# Mutating a nanobody against D,D-heptose 1,7-bisphosphate phosphatase

The target was D,D-heptose 1,7-bisphosphate phosphatase from Verrucomicrobiota.

Target sequence: MTKRAVFFDRDDTLIDNVPYLGDPEKVVLAEGARESLARLKAAGFLLFLVSNQSGVGRGWIRPDEVSAVNQAIVNRLGAPFFSKIYLSFAAPDDDPWGDRKPSPLLLWRASHEFGVALDRSFFVGDRIADVLCGRNAGCRTILLAAKEPKKEALRARRWAQSLADHIAPSLRAATDWILERVNRA

Starting nanobody, numbered sequentially along the chain: EVQLVESGGGLVQPGGSLRLSCAASGFPADNNYEIGWVRRAPGKGEELVARLDVKDGSTSYADSVKGRFTISADISKNTAYLQMNSLRVEDTAVYYCARAERYDYDDYSYIVYWGQGTLVTVSS

A model of the two together, with the target as the first chain:
Amino acid sequence: MTKRAVFFDRDDTLIDNVPYLGDPEKVVLAEGARESLARLKAAGFLLFLVSNQSGVGRGWIRPDEVSAVNQAIVNRLGAPFFSKIYLSFAAPDDDPWGDRKPSPLLLWRASHEFGVALDRSFFVGDRIADVLCGRNAGCRTILLAAKEPKKEALRARRWAQSLADHIAPSLRAATDWILERVNRA
Amino acid sequence: EVQLVESGGGLVQPGGSLRLSCAASGFPADNNYEIGWVRRAPGKGEELVARLDVKDGSTSYADSVKGRFTISADISKNTAYLQMNSLRVEDTAVYYCARAERYDYDDYSYIVYWGQGTLVTVSS
Repeated sequence: MTKRAVFFDRDDTLIDNVPYLGDPEKVVLAEGARESLARLKAAGFLLFLVSNQSGVGRGWIRPDEVSAVNQAIVNRLGAPFFSKIYLSFAAPDDDPWGDRKPSPLLLWRASHEFGVALDRSFFVGDRIADVLCGRNAGCRTILLAAKEPKKEALRARRWAQSLADHIAPSLRAATDWILERVNRA
Repeated sequence: EVQLVESGGGLVQPGGSLRLSCAASGFPADNNYEIGWVRRAPGKGEELVARLDVKDGSTSYADSVKGRFTISADISKNTAYLQMNSLRVEDTAVYYCARAERYDYDDYSYIVYWGQGTLVTVSS
């Protein structure tokens, strides 16, 4: 396995968070998303989106609504950056042995399907589930701390900060950190 | 500083037995969790071969291993086990221990921790 990848969470990482987003017109790209993805792709990374979409498992949104939102993201980015989009539809109360983050199963599938060396790869996300997902798969992890968490999420945020390999205030900063590691290796 | 460390893998002949161990550290010594063993083999995807809900003692096994594999836990040692009997060549894989802690942070019901894996090779 010789290829490197960057795995991205969707909500509050590549787009603004809208709970149970099913309307493609509400998609707003995060600042610097297009530039950051372009820089990483130009550096030879395969790029993946890995997202928990529990609204489907809860019955609150349909899979075709998730597809429409993801297509709107791709359209707004203006280029085909992602090698694949991996989704888990499981609700939080569902069996923990499925593919919902922090399970590494979706990253293991990407490694198998695309020949990705996970120990030379990165996971960027804003929540403890993202940091644990990357860690469980053997990736380096970047916690994106662009927004203050809600009060009830403070303990999870502190935990994610203690486990992540790097804490970045923006996608641009996360990308800079990744590219610096490539150049020094 | 939570950690899971698998041990007990190795080379064994078909029909043989191995016992895998999963030592947990940094977790409280309680019973409010689930343990799973997942294997990855070349050319195949992932397979959950066994799980144990430590609280109620319930287990389940993949059809491919039923009657041959037994999952157990010693809560006082914070260690889980997978007894593998009547091993076959197709059981060759890296075996990962995983521990699902029940949580209700940030809309998660579980946080799952994974070990680094231990290689089991079944060959003549």

All structures and outcomes here are computed predictions, plausible but untested by experiment.

## Round 1: E34R/V112A

The binder's Glu34, in CDR1, hydrogen-bonded to target Trp97 but lay near the like-charged target Asp95, while Val112, in CDR3, leaned on the same tryptophan. The E34R/V112A form was predicted to perform far better than the starting design and became the current lead.

Arg34 still lay against Trp97, and Ala112 released it while keeping a backbone hydrogen bond to target Asn136. Relief of charge repulsion or of crowding could explain the gain, but this round could not separate the two.

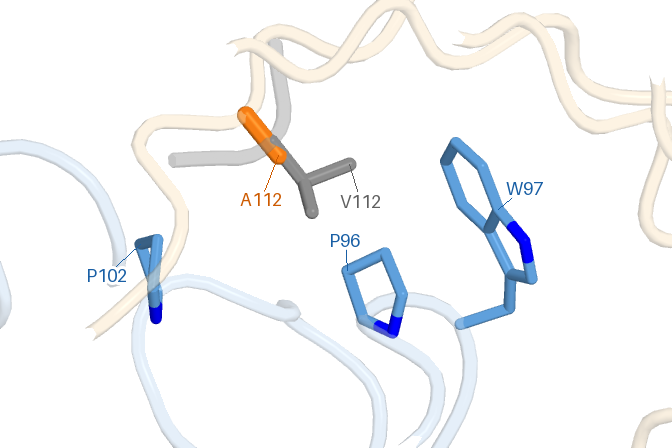
V112A, with the old side chain in gray, the new one in orange, and target Pro96, Trp97 and Pro102 in blue. Dashes in these pictures mark polar contacts in a single prediction; some don't hold up in repeat predictions, and the text doesn't count them.

## Round 2: Y103L/Y108V

In CDR3, Tyr103 rested on target Ile128 and Ala156, and Tyr108 grazed target Pro92 and Asp93. The variant's predicted affinity stayed level with the current lead, and neither mutation was kept.

Leu103 found target Trp159 and Val108 met Pro92, while binder Asp106 lost its salt bridge to target Arg127. Smaller hydrophobic side chains could apparently stand in for both rings.

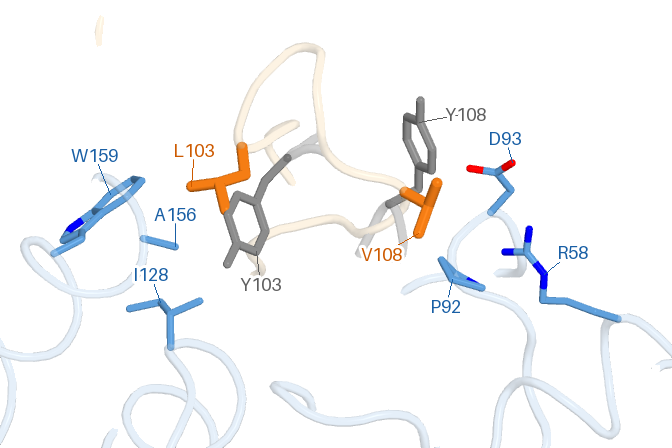
Y103L and Y108V with target Pro92, Asp93, Ile128, Ala156 and Trp159.

## Round 3: S109W

Ser109 in CDR3 only brushed target Pro92 and Arg100. The S109W variant was predicted to bind about as well as the current lead, so serine stayed.

The indole lay across target Pro92 and Asp93, and binder Tyr108 gained a hydrogen bond to target Asn52. There seemed to be room for bulk here, but little reward for it.

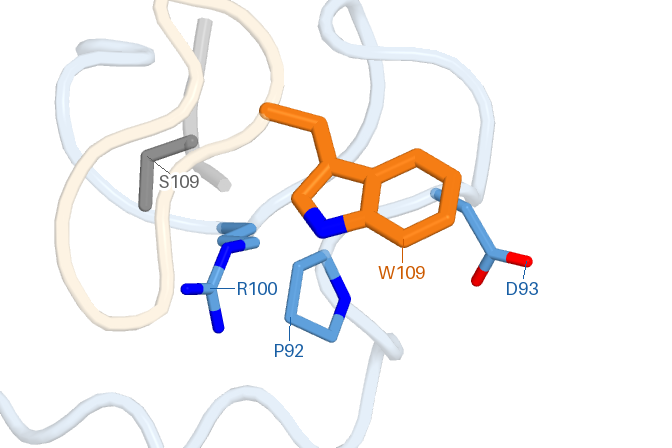
S109W beside target Pro92, Asp93 and Arg100.

## Round 4: I111T

Ile111 in CDR3 sat on a hydrophobic patch formed by target Ile128, Leu132 and Trp159. Benchmarked against the current lead, I111T ranked equally for predicted binding and was set aside.

Thr111 retained only Trp159, and the bridge from binder Asp106 to target Arg127 again disappeared. Binder Tyr108 now touched that arginine, which may have compensated, or full coverage of the patch may have been unnecessary.

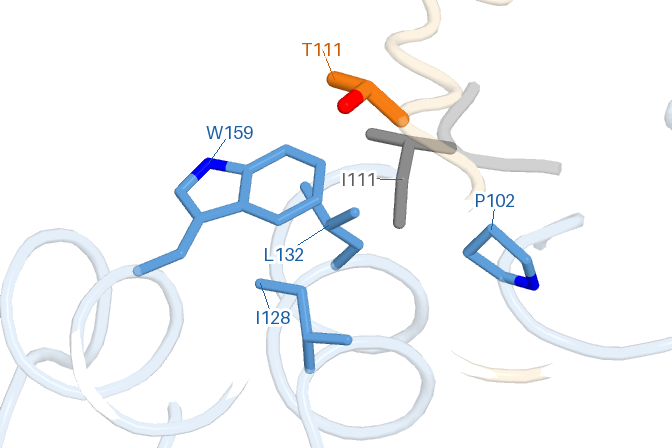
I111T among target Pro102, Ile128, Leu132 and Trp159.

## Round 5: Y105S/A112V

In CDR3, Tyr105 touched target Ala156, and Ala112 made its backbone hydrogen bond to target Asn136. Once Y105S/A112V was made, the modelled interaction was severely undermined, and the pair was dropped.

Ser105 had no lasting partner, while Val112 kept the backbone bond and returned to target Trp97. Either the lost ring or the restored valine could have been responsible. Valine branches right beside the backbone, which might be awkward where the main chain binds the target.

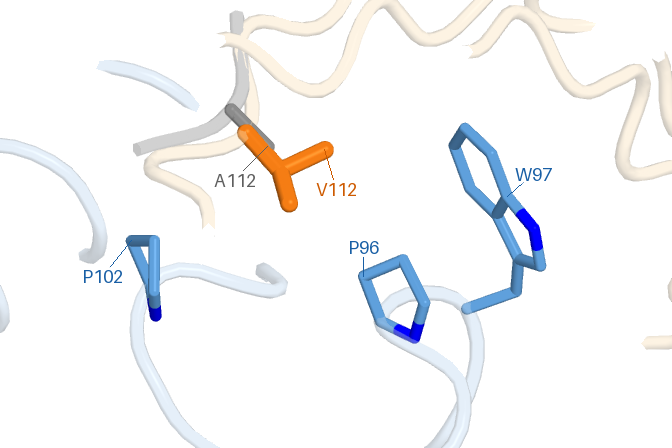
A112V near target Pro96, Trp97 and Pro102.

## Round 6: I111V/A112N

These CDR3 neighbours had different jobs: Ile111 covered target Ile128, Leu132 and Trp159, and Ala112 held target Asn136 through its backbone. The predicted outcome was no real change in binding, and the current lead stood.

Val111 kept Leu132 and Trp159. Asn112 preserved the Asn136 bond, touched target Pro102 and hydrogen-bonded to the backbone of target Pro96 and Ser103. A residue larger than alanine could therefore fit, perhaps because its amide found polar partners.

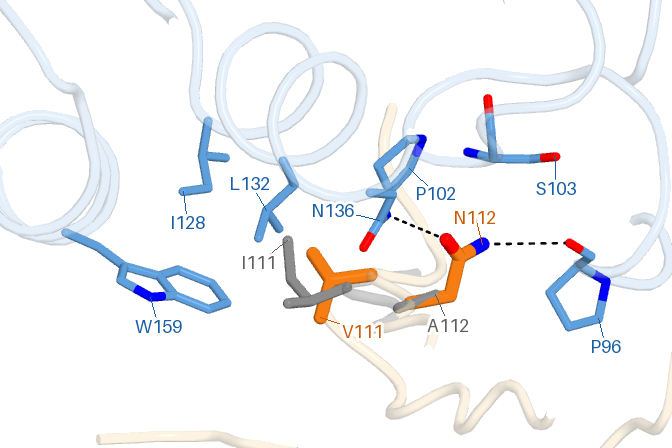
I111V and A112N with target Pro96, Pro102, Ser103, Leu132, Asn136 and Trp159.

## Round 7: R102K/A112V

Arg102 in CDR3 had no persistent contact with the target, whereas binder Ala112 was bonded to target Asn136. The R102K/A112V form was predicted to perform far worse than the current lead and was discarded.

Lys102 was likewise unengaged, and Val112 pressed against target Pro96 with its backbone bond intact. Suspicion fell on valine, common to this loss and that of round 5, although no broken contact explained the drop.

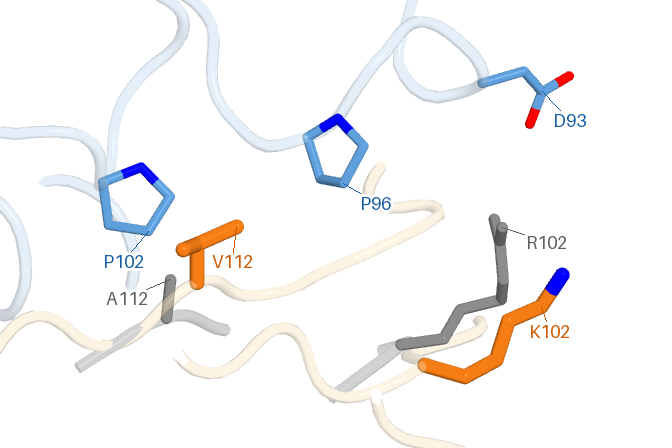
R102K and A112V with target Asp93, Pro96 and Pro102.

## Round 8: D107Y/I111W

In CDR3, Asp107 formed a salt bridge with target Arg58, and Ile111 occupied the patch around target Leu132. The variant's computed affinity sank far below that of the current lead, which was retained.

The pose shifted. Tyr107 found no stable partner, and Trp111 left the patch to lie on target Pro96 and hydrogen-bond to its backbone. Binder Arg34 lost target Trp97, and binder Arg51 lost its bridge to target Asp95. The indole may have been too large for its original site, though the missing Arg58 bridge could also have mattered.

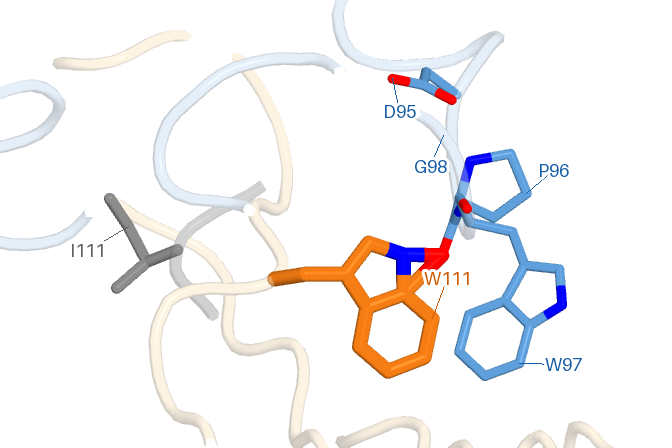
I111W near target Asp95, Pro96 and Trp97, with the old binder laid onto the new pose.

## Round 9: A98F

Ala98, at the base of CDR3, lay against target Trp97. The A98F variant was predicted to bind worse than the current lead and was not kept.

Phe98 still touched Trp97, but binder Arg34 no longer did. The ring probably crowded a space around the tryptophan that a methyl group had filled adequately.

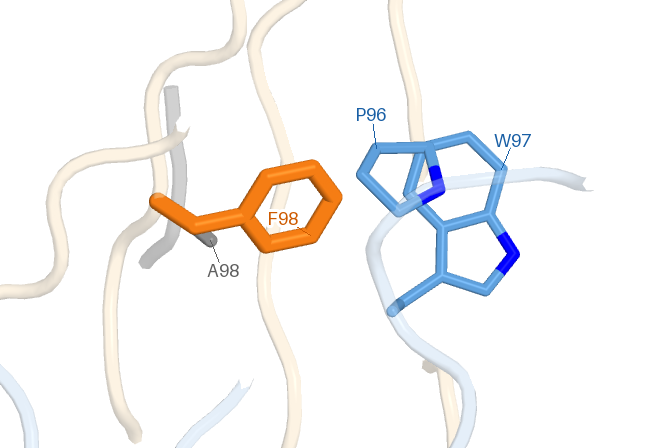
A98F beside target Pro96 and Trp97.

## Round 10: R102K/A112M

This pair replaced the unengaged CDR3 Arg102 along with Ala112, the backbone partner of target Asn136. Compared with the current lead, the variant ranked lower for predicted binding and was dropped.

Lys102 bridged to target Asp94, and Met112 spread over target Pro96, Trp97, Pro104 and Asn136. Meanwhile, binder Arg34 lost Trp97 and framework Glu46 lost its bridge to target Arg109. The long methionine may have won its contacts at the expense of the surrounding fit.

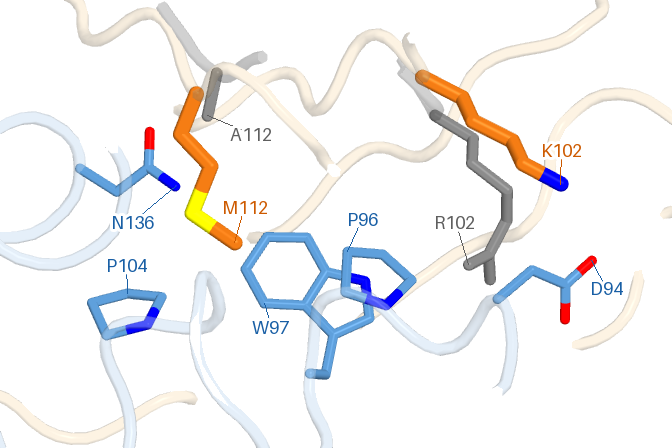
R102K and A112M near target Asp94, Pro96, Trp97, Pro104 and Asn136, with the old binder laid onto the new pose.

## Round 11: A100E

Ala100 in CDR3 nestled against target Pro96 and Trp97. With A100E in place, the predicted interaction was weakened, so alanine stayed.

Glu100 touched the same residues, but salt bridges elsewhere were lost, including that between binder Arg51 and target Asp95. A carboxylate was probably ill suited to these nonpolar rings, especially beside the target's acidic run from Asp93 to Asp95.

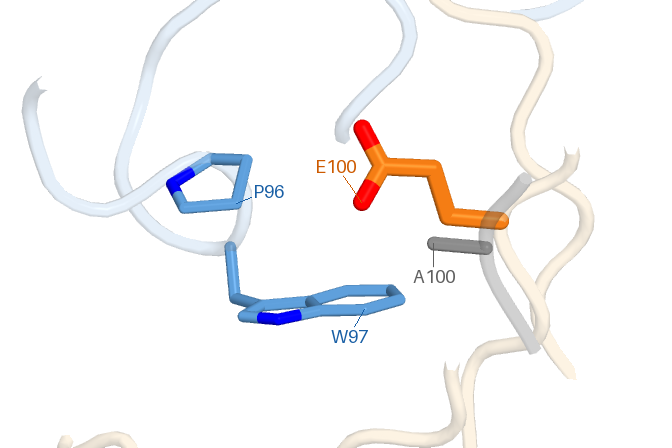
A100E beside target Pro96 and Trp97.

## Round 12: R102H/A112V

The CDR3 sites were again Arg102, without a regular partner, and Ala112, bonded to target Asn136. The computed outcome was a large loss of binding, leaving the current lead in place.

His102 made no lasting contact and Val112 kept the backbone bond, so the contacts offered no explanation. Still, valine had now accompanied a large loss alongside three different mutations.

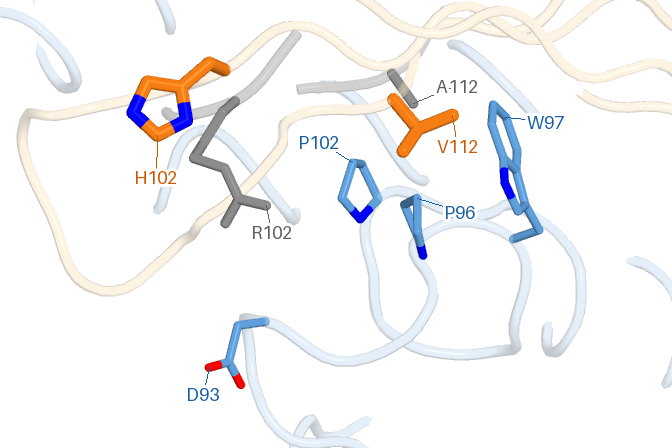
R102H and A112V with target Asp93, Pro96, Trp97 and Pro102.

## Round 13: D107Y/I111E

In CDR3, Asp107 paired with target Arg58, and Ile111 contacted target Ile128, Leu132 and Trp159. The D107Y/I111E form was expected to perform worse than the current lead and was rejected.

Tyr107 gave up the salt bridge and leaned on target Arg127, while Glu111 kept only Trp159. Threonine had shed the same hydrophobic contacts harmlessly, so the likelier costs were a charge on that patch, the lost Arg58 pairing, or both.

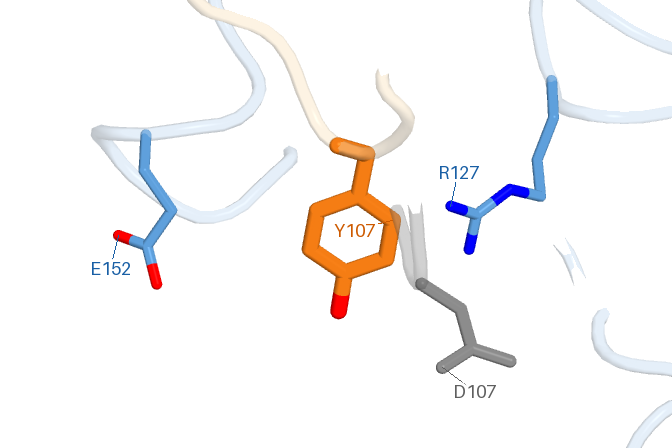
D107Y near target Arg127 and Glu152, with the old binder laid onto the new pose.

## Round 14: A98M

Methionine replaced CDR3 Ala98, whose methyl group met target Trp97. The variant's modelled affinity fell below that of the current lead, and alanine was retained.

Met98 still touched Trp97, and no lost contact accounted for the result. Taken with A98F, it suggested that space here was limited even for a flexible side chain.

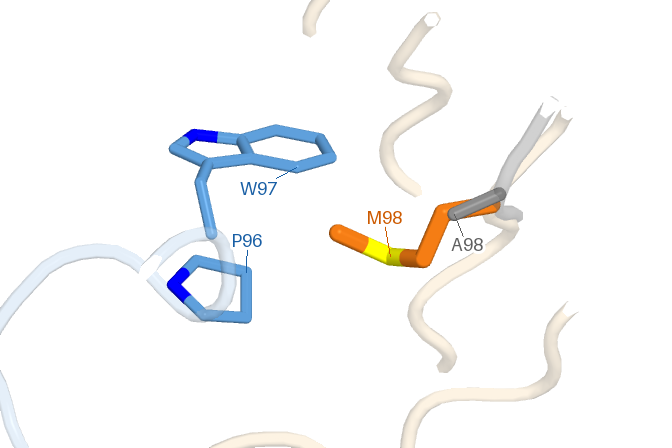
A98M beside target Pro96 and Trp97.

## Round 15: R99Q/S109I

In CDR3, Arg99 had no consistent target partner, and Ser109 skimmed target Pro92 and Arg100. The variant was predicted to bind worse than the current lead and was not carried forward.

Gln99 remained unengaged, Ile109 reached target Pro102, and binder Arg51 lost its bridge to target Asp95. Since tryptophan had been tolerated at 109, size alone seemed an unlikely cause. The broken bridge may have contributed, but neither mutation could be singled out.

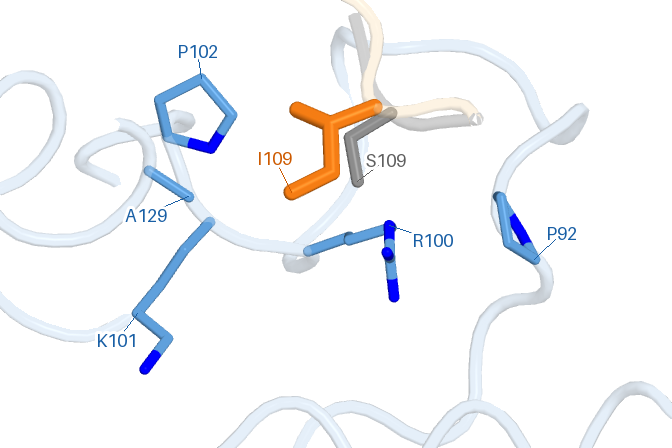
S109I among target Pro92, Arg100, Lys101, Pro102 and Ala129.

## Round 16: R99Y

Here CDR3 Arg99, which made no sustained target contact, was changed alone. Set against the current lead, R99Y ranked equally for predicted binding and was not adopted.

Tyr99 did not engage the target either, and a new bridge from binder Glu1 to target Arg135 brought no evident benefit. The positive charge at 99 appeared dispensable.

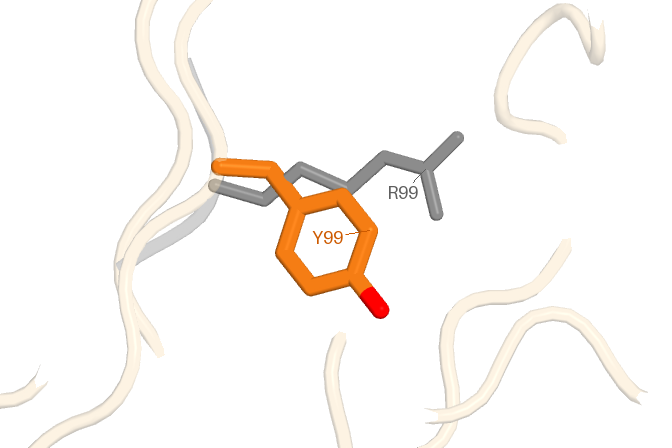
R99Y, with no target residue near enough to be drawn.

## Round 17: R102K

Arg102 in CDR3, which lacked a settled target partner, became lysine with no accompanying mutation. Once R102K was made, the predicted interaction was strengthened, and this variant became the current lead.

Lys102 made glancing contact with target Asp93, and binder Tyr103 gained target Trp159. Lysine may have suited the acidic loop better, though these contacts explained little. The result did imply that valine and methionine at 112 had caused the losses in rounds 7 and 10, masking a useful mutation.

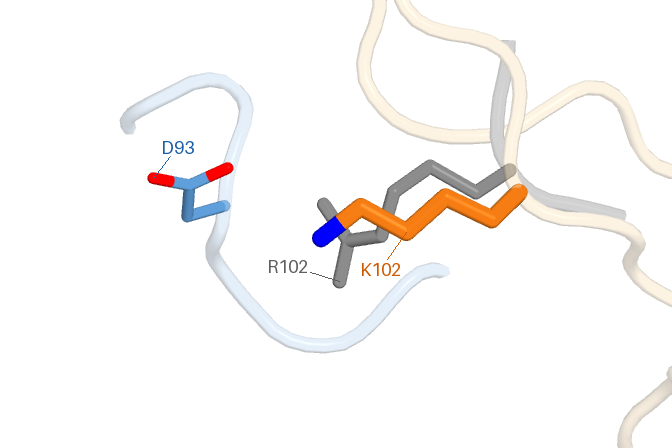
R102K near target Asp93.

## Round 18: R51Y/D107G

Arg51 in CDR2 bridged to target Asp95 and lay against target Trp97, while Asp107 in CDR3 bridged to target Arg58. The predicted outcome was a loss of binding relative to the current lead, and the pair was dropped.

Tyr51 kept only Trp97, and Gly107 had no stable contact. Removing the salt bridges was the likely cost, although their shares could not be separated and glycine might also have loosened the loop.

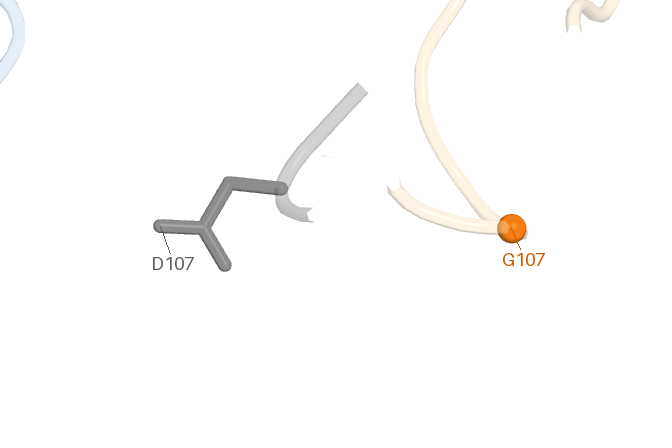
D107G, with the old binder laid onto the new pose and no target residue near enough to be drawn.

## The final design and what the predictions favored

The best design carried E34R/R102K/V112A and ranked far above the start for predicted binding, with a confidently modelled interface.

Final sequence: EVQLVESGGGLVQPGGSLRLSCAASGFPADNNYRIGWVRRAPGKGEELVARLDVKDGSTSYADSVKGRFTISADISKNTAYLQMNSLRVEDTAVYYCARAEKYDYDDYSYIAYWGQGTLVTVSS

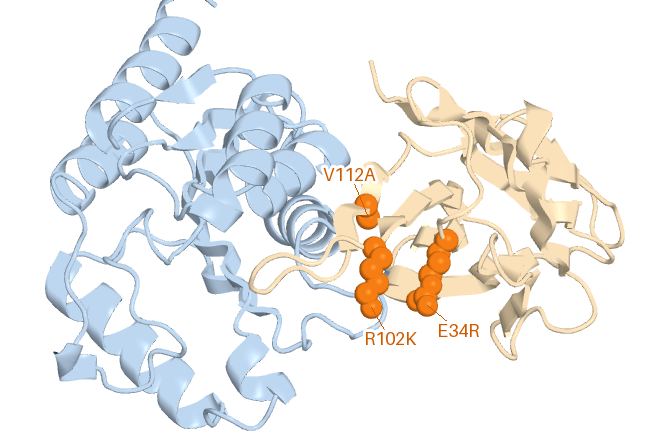
The final complex, with the target in pale blue, the binder in pale orange and the mutated side chains as orange spheres.

The predictions favored a binder that surrounded target Pro96 and Trp97 with small side chains at 98 and 100, flanked by Leu48, Tyr110 and arginines at 34 and 51 that suited the acidic loop. At binder position 112, whose backbone held target Asn136, they favored alanine and tolerated asparagine alongside I111V. Lysine was preferred to arginine at binder position 102.

On the target's helices, binder Arg40, Glu46, Tyr96 and Trp114 gathered around target Trp108, though none was varied. Binder Tyr103, Ile111 and Tyr113 met the hydrophobic surface around target Leu132 and Trp159, where smaller uncharged residues sufficed at 103 and 111. The salt bridges from binder Arg51 and Asp107 looked worth keeping, although both residues were changed only in double mutants.

The changes to avoid in the binder, by these predictions, were bulk at 98, glutamate at 100, and methionine or especially valine at 112. Less certainly, glutamate at 34 and tryptophan or glutamate at 111 were also disfavored. Extra contacts alone were a poor guide, and an uncrowded fit with compatible charge around the target's Trp97 loop appeared to matter more.